# Editing a minibinder against pyridoxal phosphate homeostasis protein

The starting design is a 65-residue minibinder that lays its second helix against pyridoxal phosphate homeostasis protein from Alphaproteobacteria.

Target sequence: MGLSDVHARIAKACAEANRPTDDVHLIAVSKVQPLDRVEAVLNAGHRLFGENRVQEAAGKWPDFRERFADVSVHLIGPLQTNKARQAFDLFEAIHSVDRPKLAQTIARLAQEEGRCPDLFIQVNTGEEPQKAGILPDEADPFIAKCRALDLPLRGLMCIPPVEETPSLHFALLKKIADRNGLDGLSMGMSSDFEQAIAFGATHIRVGSAIFGERVPQTE

Starting design: DDEDKEKLKKLLKAVKEIIDILGEILKILQKKGNNKKTKKIINIVIMILADLIYIEKILKRKIKQ

In silico complex, binder last:
Amino acid sequence: MGLSDVHARIAKACAEANRPTDDVHLIAVSKVQPLDRVEAVLNAGHRLFGENRVQEAAGKWPDFRERFADVSVHLIGPLQTNKARQAFDLFEAIHSVDRPKLAQTIARLAQEEGRCPDLFIQVNTGEEPQKAGILPDEADPFIAKCRALDLPLRGLMCIPPVEETPSLHFALLKKIADRNGLDGLSMGMSSDFEQAIAFGATHIRVGSAIFGERVPQTE
Amino acid sequence: DDEDKEKLKKLLKAVKEIIDILGEILKILQKKGNNKKTKKIINIVIMILADLIYIEKILKRKIKQ
């Protein structure tokens, strides 16, 4: 099973970086995965999963939570403001906070509910037009705004551009997190999480290396 | 103003030249890199490059204003 191989790679990367393995949380990216594959990973003892879409998660995770009460599910894809209340019900963390309107909506919901998922601010480290994430030079004031809203900021998230060296983006994200006193770094995916661990990643997002080849789709 | 923009353009040129030099050094190090010392040097160079690329982006934005 690919899960065991990924754990071994994590342990090796942590040892090389002089980090405890417990500092790195493996998010198994279960988007577009058949239920039997997700269940196999649950049966292997894994409890932390990531989903890109609220509706897909809503169709999957309530039933699994009845059988696996200790599962944790994070939203790692974009969040439309009108889905924020649903996301509060489904996810222990949201990795995609990237604009004032979403932050304000989350803050209002947190006051109404008396609780809030952990939050990562997504940073567009590549400054790619039409990509999600706050721009790097806007990150410090946006973090300050989120703190003024009493949001439970866990850290920052990035998805580096496909054609660029990912460790440059991991380094930039770490620099922004460090100067803002944020410990969480959601970065690193199937092909580059060892490098992300070397640069301080706390949450890595791994899909195909755990589950195998996914079904193609257009998003 | 024009005098400030010329100072920023000179700084941008210097930053770009340093980025190019470190990029070439990184390519050389990556061809050699299986030992722990080389990996540590690579990571240091990447941290420096990340800072310079960020400064480059800021300078380009300010020159356009």

Residues belong to the binder unless marked as the target's. N43, I46, M47, L49, A50 and I53 cover a largely nonpolar patch formed by target S167, L168, A171 and F199. D51 forms a salt bridge with target K175, and R61 with target D137. All structures and binding effects here are computed, not measured.

## I53L

What does I53L do to predicted affinity? It reduces it.

I53 rests against target L168, and with leucine there the binder has no reliable placement. The two side chains are equally large and nonpolar, so their different branching may matter in this setting. The starting design stays.

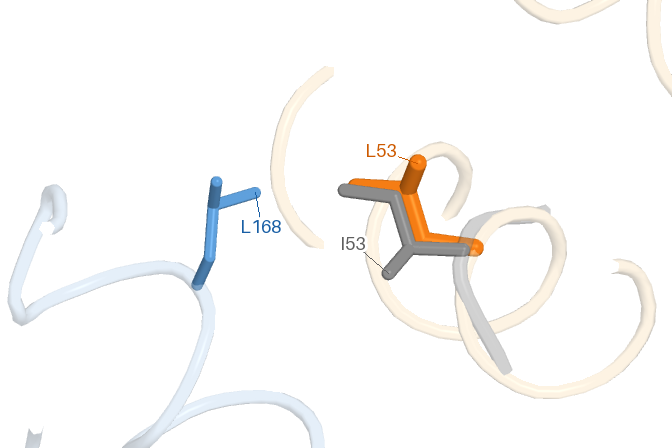
I53L beside target L168, with the old side chain gray, the new one orange and target residues blue. The close-ups each come from a single predicted structure, whose polar contacts are dashed; the discussion ignores those that don't recur across predictions.

## D51L

Does D51L give better predicted affinity than the best design so far? No, poorer.

D51 lies against target K175 and pairs with its positive charge. Leucine cannot make that salt bridge, which may be why the mutant's pose becomes uncertain. The edit is dropped.

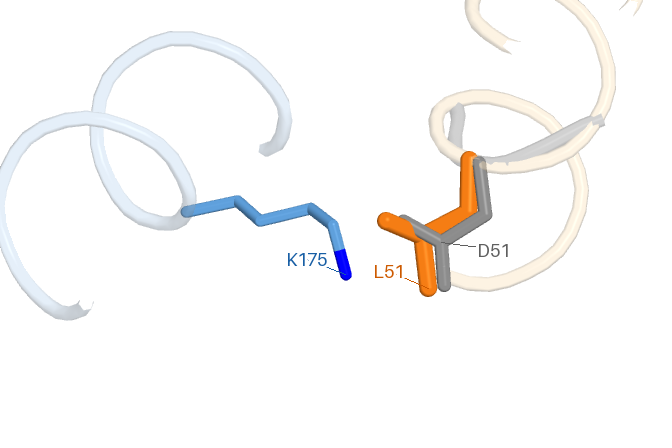
D51L near target K175, with the mutant laid onto the earlier design's pose.

## D51G

What is the predicted binding consequence of D51G? Decline.

Glycine also gives up the bridge to target K175, and it tends to loosen helices. No dependable pose emerges. Since both a bulky and a tiny neutral residue fare worse, the charge probably matters, and D51 stays.

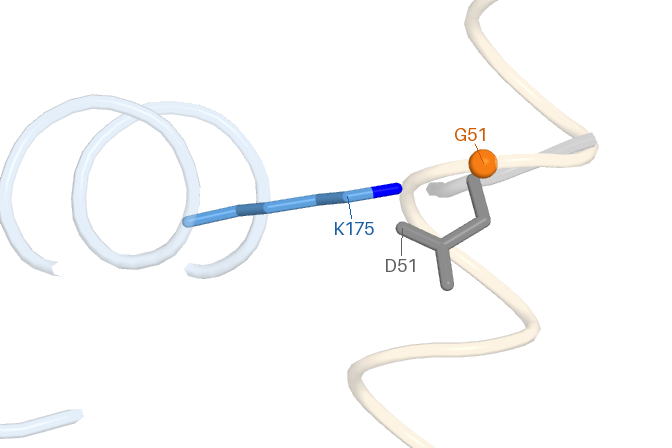
D51G beside target K175.

## K39R+Y54R+R61V

Is K39R+Y54R+R61V expected to strengthen, weaken or preserve binding? Weaken it, by this estimate.

On the second helix, K39 only grazes target E16 and Y54 only grazes target R179, while R61 bridges to target D137. The mutant cannot be placed with confidence and is set aside. Losing the bridge or bringing a positive charge near target R179 could hurt, but neither edit is tested alone.

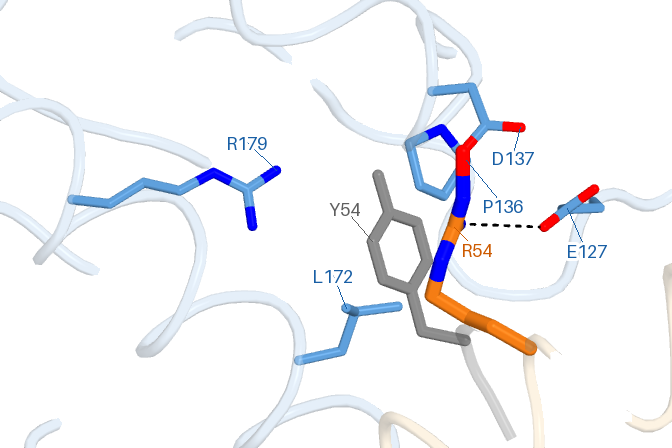
Y54R among target E127, P136, D137, L172 and R179.

## D20A

How does D20A affect predicted affinity? It raises it.

Position 20, on the first helix, makes no lasting target contact as either residue. Elsewhere, M47 gains a contact with target K175. Alanine favors helices and may steady the binder's fold, though the contacts do not establish a cause. D20A is carried forward.

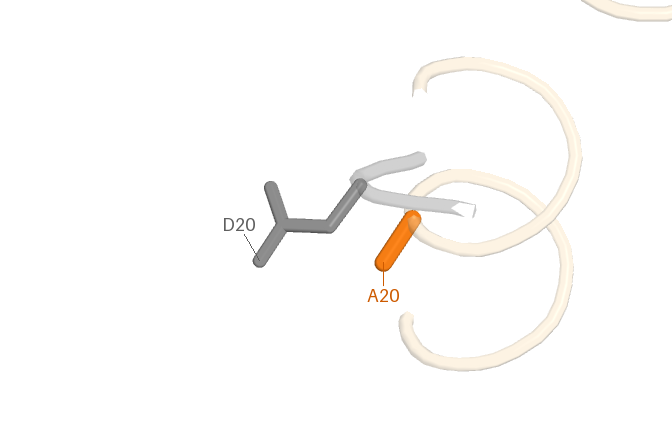
D20A, with no target residue close enough to draw.

## R61W

Does R61W improve on the modelled affinity of the best design so far? No, it is far poorer.

Tryptophan replaces the salt bridge to target D137 with a large neutral ring, and the binder's placement becomes unreliable. This design may depend on that charge pair to hold the end of its second helix. R61 stays.

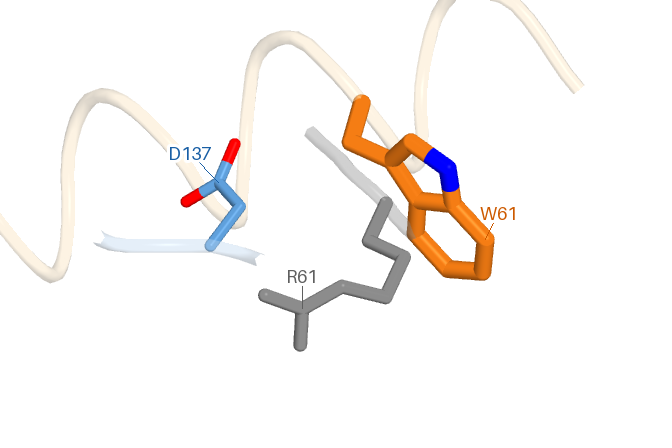
R61W beside target D137.

## M47L+K57F

Which word describes the predicted effect of M47L+K57F on binding? Improvement.

Both edits lie on the second helix. M47 touches target A171, K174, K175 and F199, whereas leucine keeps only the last of these. K57 bridges to target E127 and leans on target D137, whereas phenylalanine settles against target P136, D137 and L172.

Q30 gains a hydrogen bond to target T165, and Y54 now presses against target K175 and I176. In exchange, A50 loses its packing with target L172, D51 its packing with target K175, and R61 its bridge to target D137. An aromatic ring plausibly suits the nonpolar proline and leucine, but the credit belongs to the pair of edits. Both are kept.

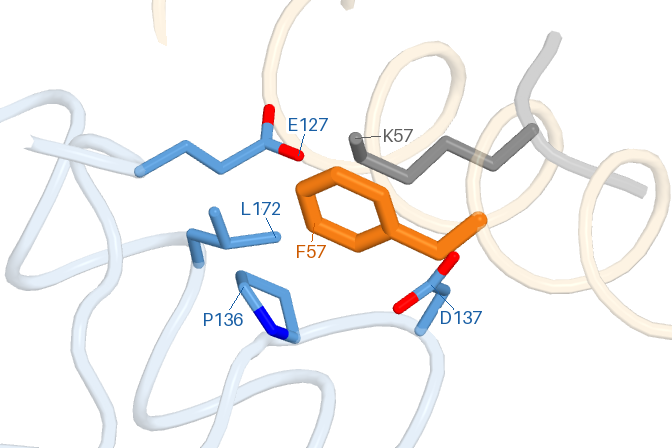
K57F among target E127, P136, D137 and L172.

## K60R

By the computed estimate, does K60R strengthen, weaken or preserve binding? It strengthens it.

Near the end of the second helix, both lysine and arginine bridge to E127 in a target loop. Y54 also loses a hydrogen bond to target R179, so the contacts alone do not explain the gain. Arginine's broad charged group may meet the carboxylate more favorably. K60R is kept.

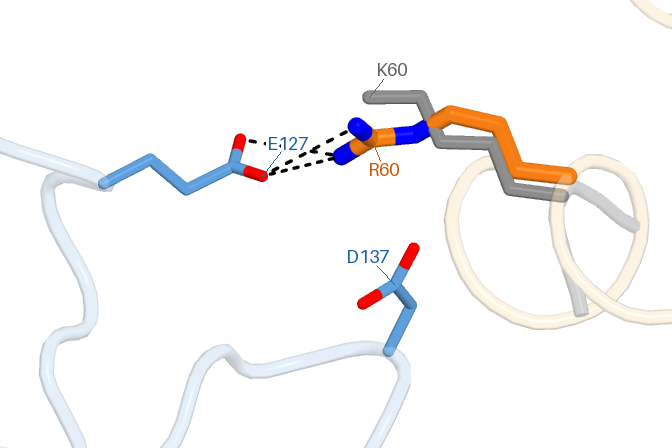
K60R near target E127 and D137.

## A50D+D51Y+I53K

What happens to predicted affinity with A50D+D51Y+I53K? It falls sharply.

A50 sits against target A171, I53 against target L168 and L172, and D51 pairs with target K175. The mutant puts charges onto nonpolar surface while removing a charge that has a partner. Any of these could account for its lack of a convincing pose, and none is kept.

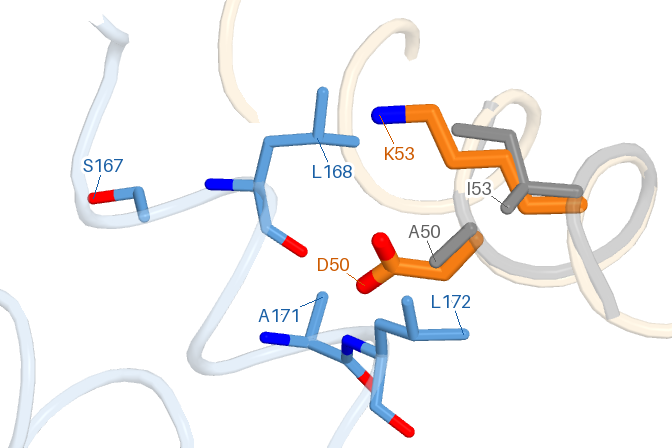
A50D and I53K near target S167, L168, A171 and L172, with the mutant laid onto the earlier design's pose.

## K39Q

Is predicted affinity better with K39Q than in the best design so far? No, about equal.

Early in the second helix, neither lysine nor glutamine holds a steady contact with the target. Exchanging one polar side chain for another there appears to matter little, and K39 stays.

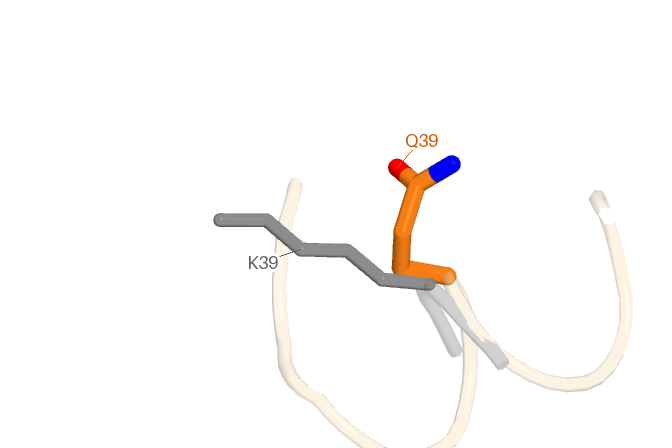
K39Q, with no target residue near enough to show.

## I46L+F57E+K64L

In brief, what is the modelled binding consequence of I46L+F57E+K64L? Steep decline.

I46 fits against target S167, L168 and F199. F57 covers target E127, P136, D137 and L172, and K64 bridges to target D137 and E138. The mutant has no trustworthy pose and is discarded. Adding a negative charge and removing a positive one beside these acidic residues is a likely cause, although the changed shape at 46 may contribute.

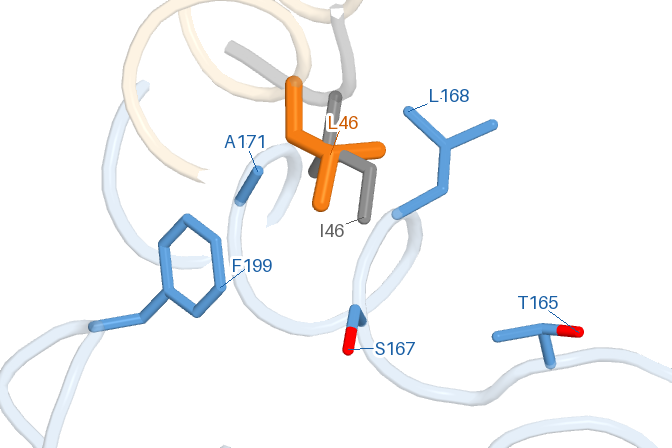
I46L among target T165, S167, L168, A171 and F199.

## L49Y

Should L49Y be expected to strengthen, weaken or preserve binding? Weaken it greatly, by this estimate.

Leucine and tyrosine both contact target L168 from the middle of the second helix. Y54 regains its hydrogen bond to target R179, while R61 loses a salt bridge to target D140. These shifts do not clearly explain so large a drop, but the bigger, more polar ring may seat the helix less well. L49 stays.

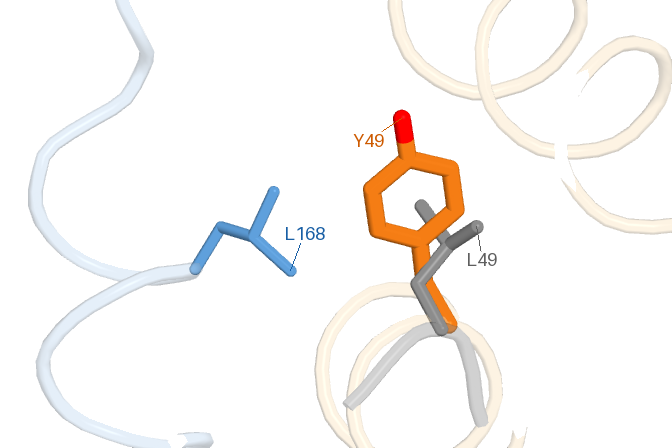
L49Y beside target L168.

## T38V+I58V+R60K

What does T38V+I58V+R60K do to computed affinity? It reduces it greatly.

Positions 38 and 58 have no persistent target contact before or after. R60 bridges to target E127, whereas the lysine merely brushes target E127 and D137. R61 also loses its bridge to target D140. This fits the earlier preference for arginine at 60, though the valines, which favor helices only weakly, may share the blame. The edits are dropped.

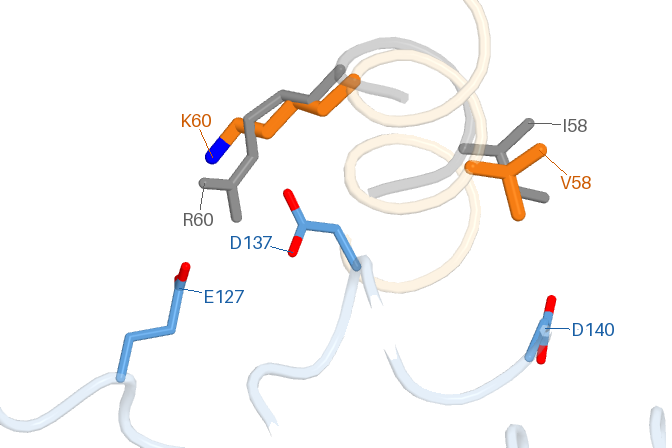
R60K and I58V near target E127, D137 and D140.

## A50G

Does A50G give better predicted affinity than the best design so far? No, far poorer.

Alanine's methyl group rests on target A171. Glycine removes it and adds flexibility in mid-helix, either of which could explain why the binder no longer finds a clear pose. A50 stays.

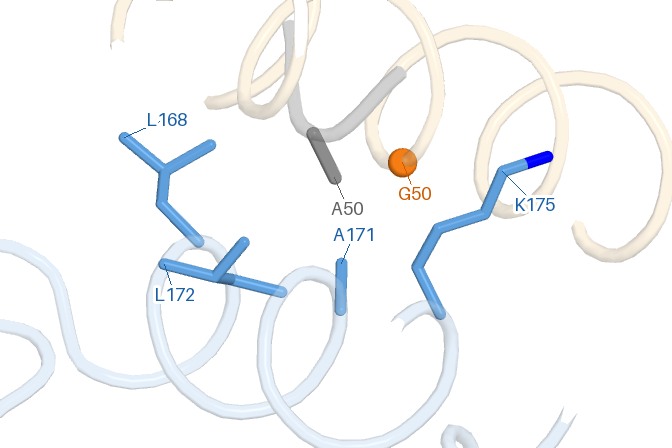
A50G among target L168, A171, L172 and K175.

## R61W alongside M47L+K57F+K60R

What is the predicted binding consequence of R61W in the best design so far? Improvement.

Here R61 hydrogen-bonds to the backbone of target D137, bridges to target D140 and touches target P141. Tryptophan keeps only the proline contact, a pairing that suits a flat aromatic ring.

The same edit fares far worse before M47L, K57F and K60R are present. Those edits may secure the helix well enough for position 61 to trade charge for packing. R61W is now carried forward.

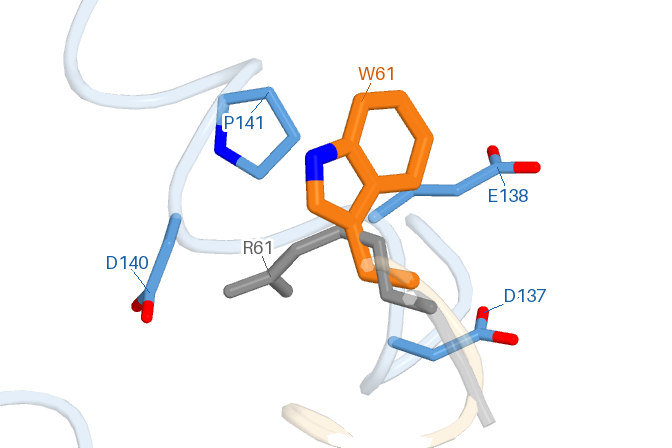
R61W among target D137, E138, D140 and P141.

## D51E+I53L+I58V

Is D51E+I53L+I58V predicted to strengthen, weaken or preserve binding? Strengthen it, by this estimate.

The longer E51 keeps the salt bridge to target K175 and also lies against it. L53 retains target L168 but loses isoleucine's contact with target L172. V58 just reaches target D140, where I58 has no steady contact.

The extra packing at 51 is a plausible benefit, but no edit is isolated. I53L hurts in the starting design, so here it may be helpful, tolerated or simply outweighed. All three edits are kept.

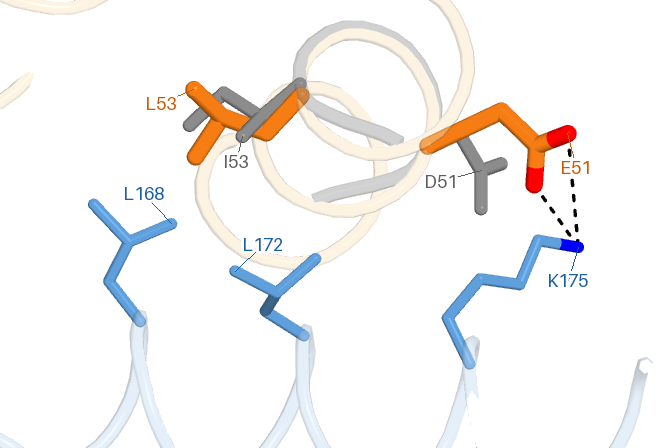
I53L and D51E near target L168, L172 and K175.

## D20A+M47L+D51E+I53L+K57F+I58V+K60R+R61W

This combination is the best design overall. Its predicted binding is far better than the starting design's, and its interface is modelled with confidence.

Final design: DDEDKEKLKKLLKAVKEIIAILGEILKILQKKGNNKKTKKIINIVILILAELLYIEFVLRWKIKQ

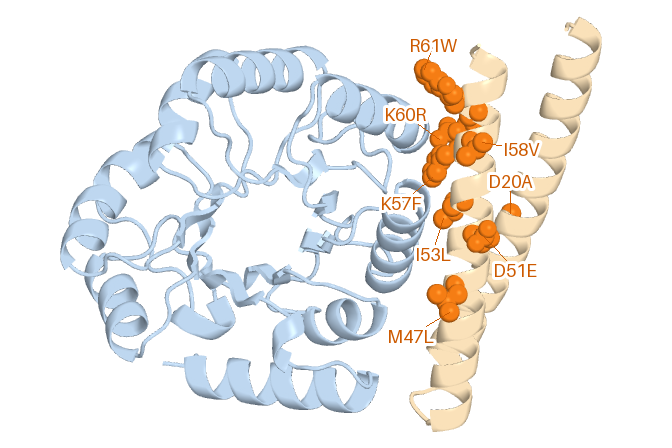
The whole final complex, with the target pale blue, the binder pale orange and side chains that differ from the start as orange spheres.

## What this target wants from a binder

The predictions favor a helix with a compact nonpolar face. I46, L47, L49, A50 and L53 cover target L168, A171, L172 and F199, with N43 at the edge and Q30 hydrogen-bonding to target T165 from the first helix.

Farther along, they favor aromatic rings: Y54 against target D140, K175, I176 and R179, F57 against target P136 and L172, and W61 against target E138 and P141. Matching charges complete the interface, with an acid at 51 for target K175, arginine at 60 for target E127, and lysine at 64 for target D137 and E138.

The predictions disfavor neutral replacements at 51, glycine at 50 and tyrosine at 49. Combined edits also suggest avoiding charges at 50 and 53 and an acid at 57. Tryptophan at 61 and leucine at 53 are favored only in the company of other edits, so each needs judging in the design that will carry it.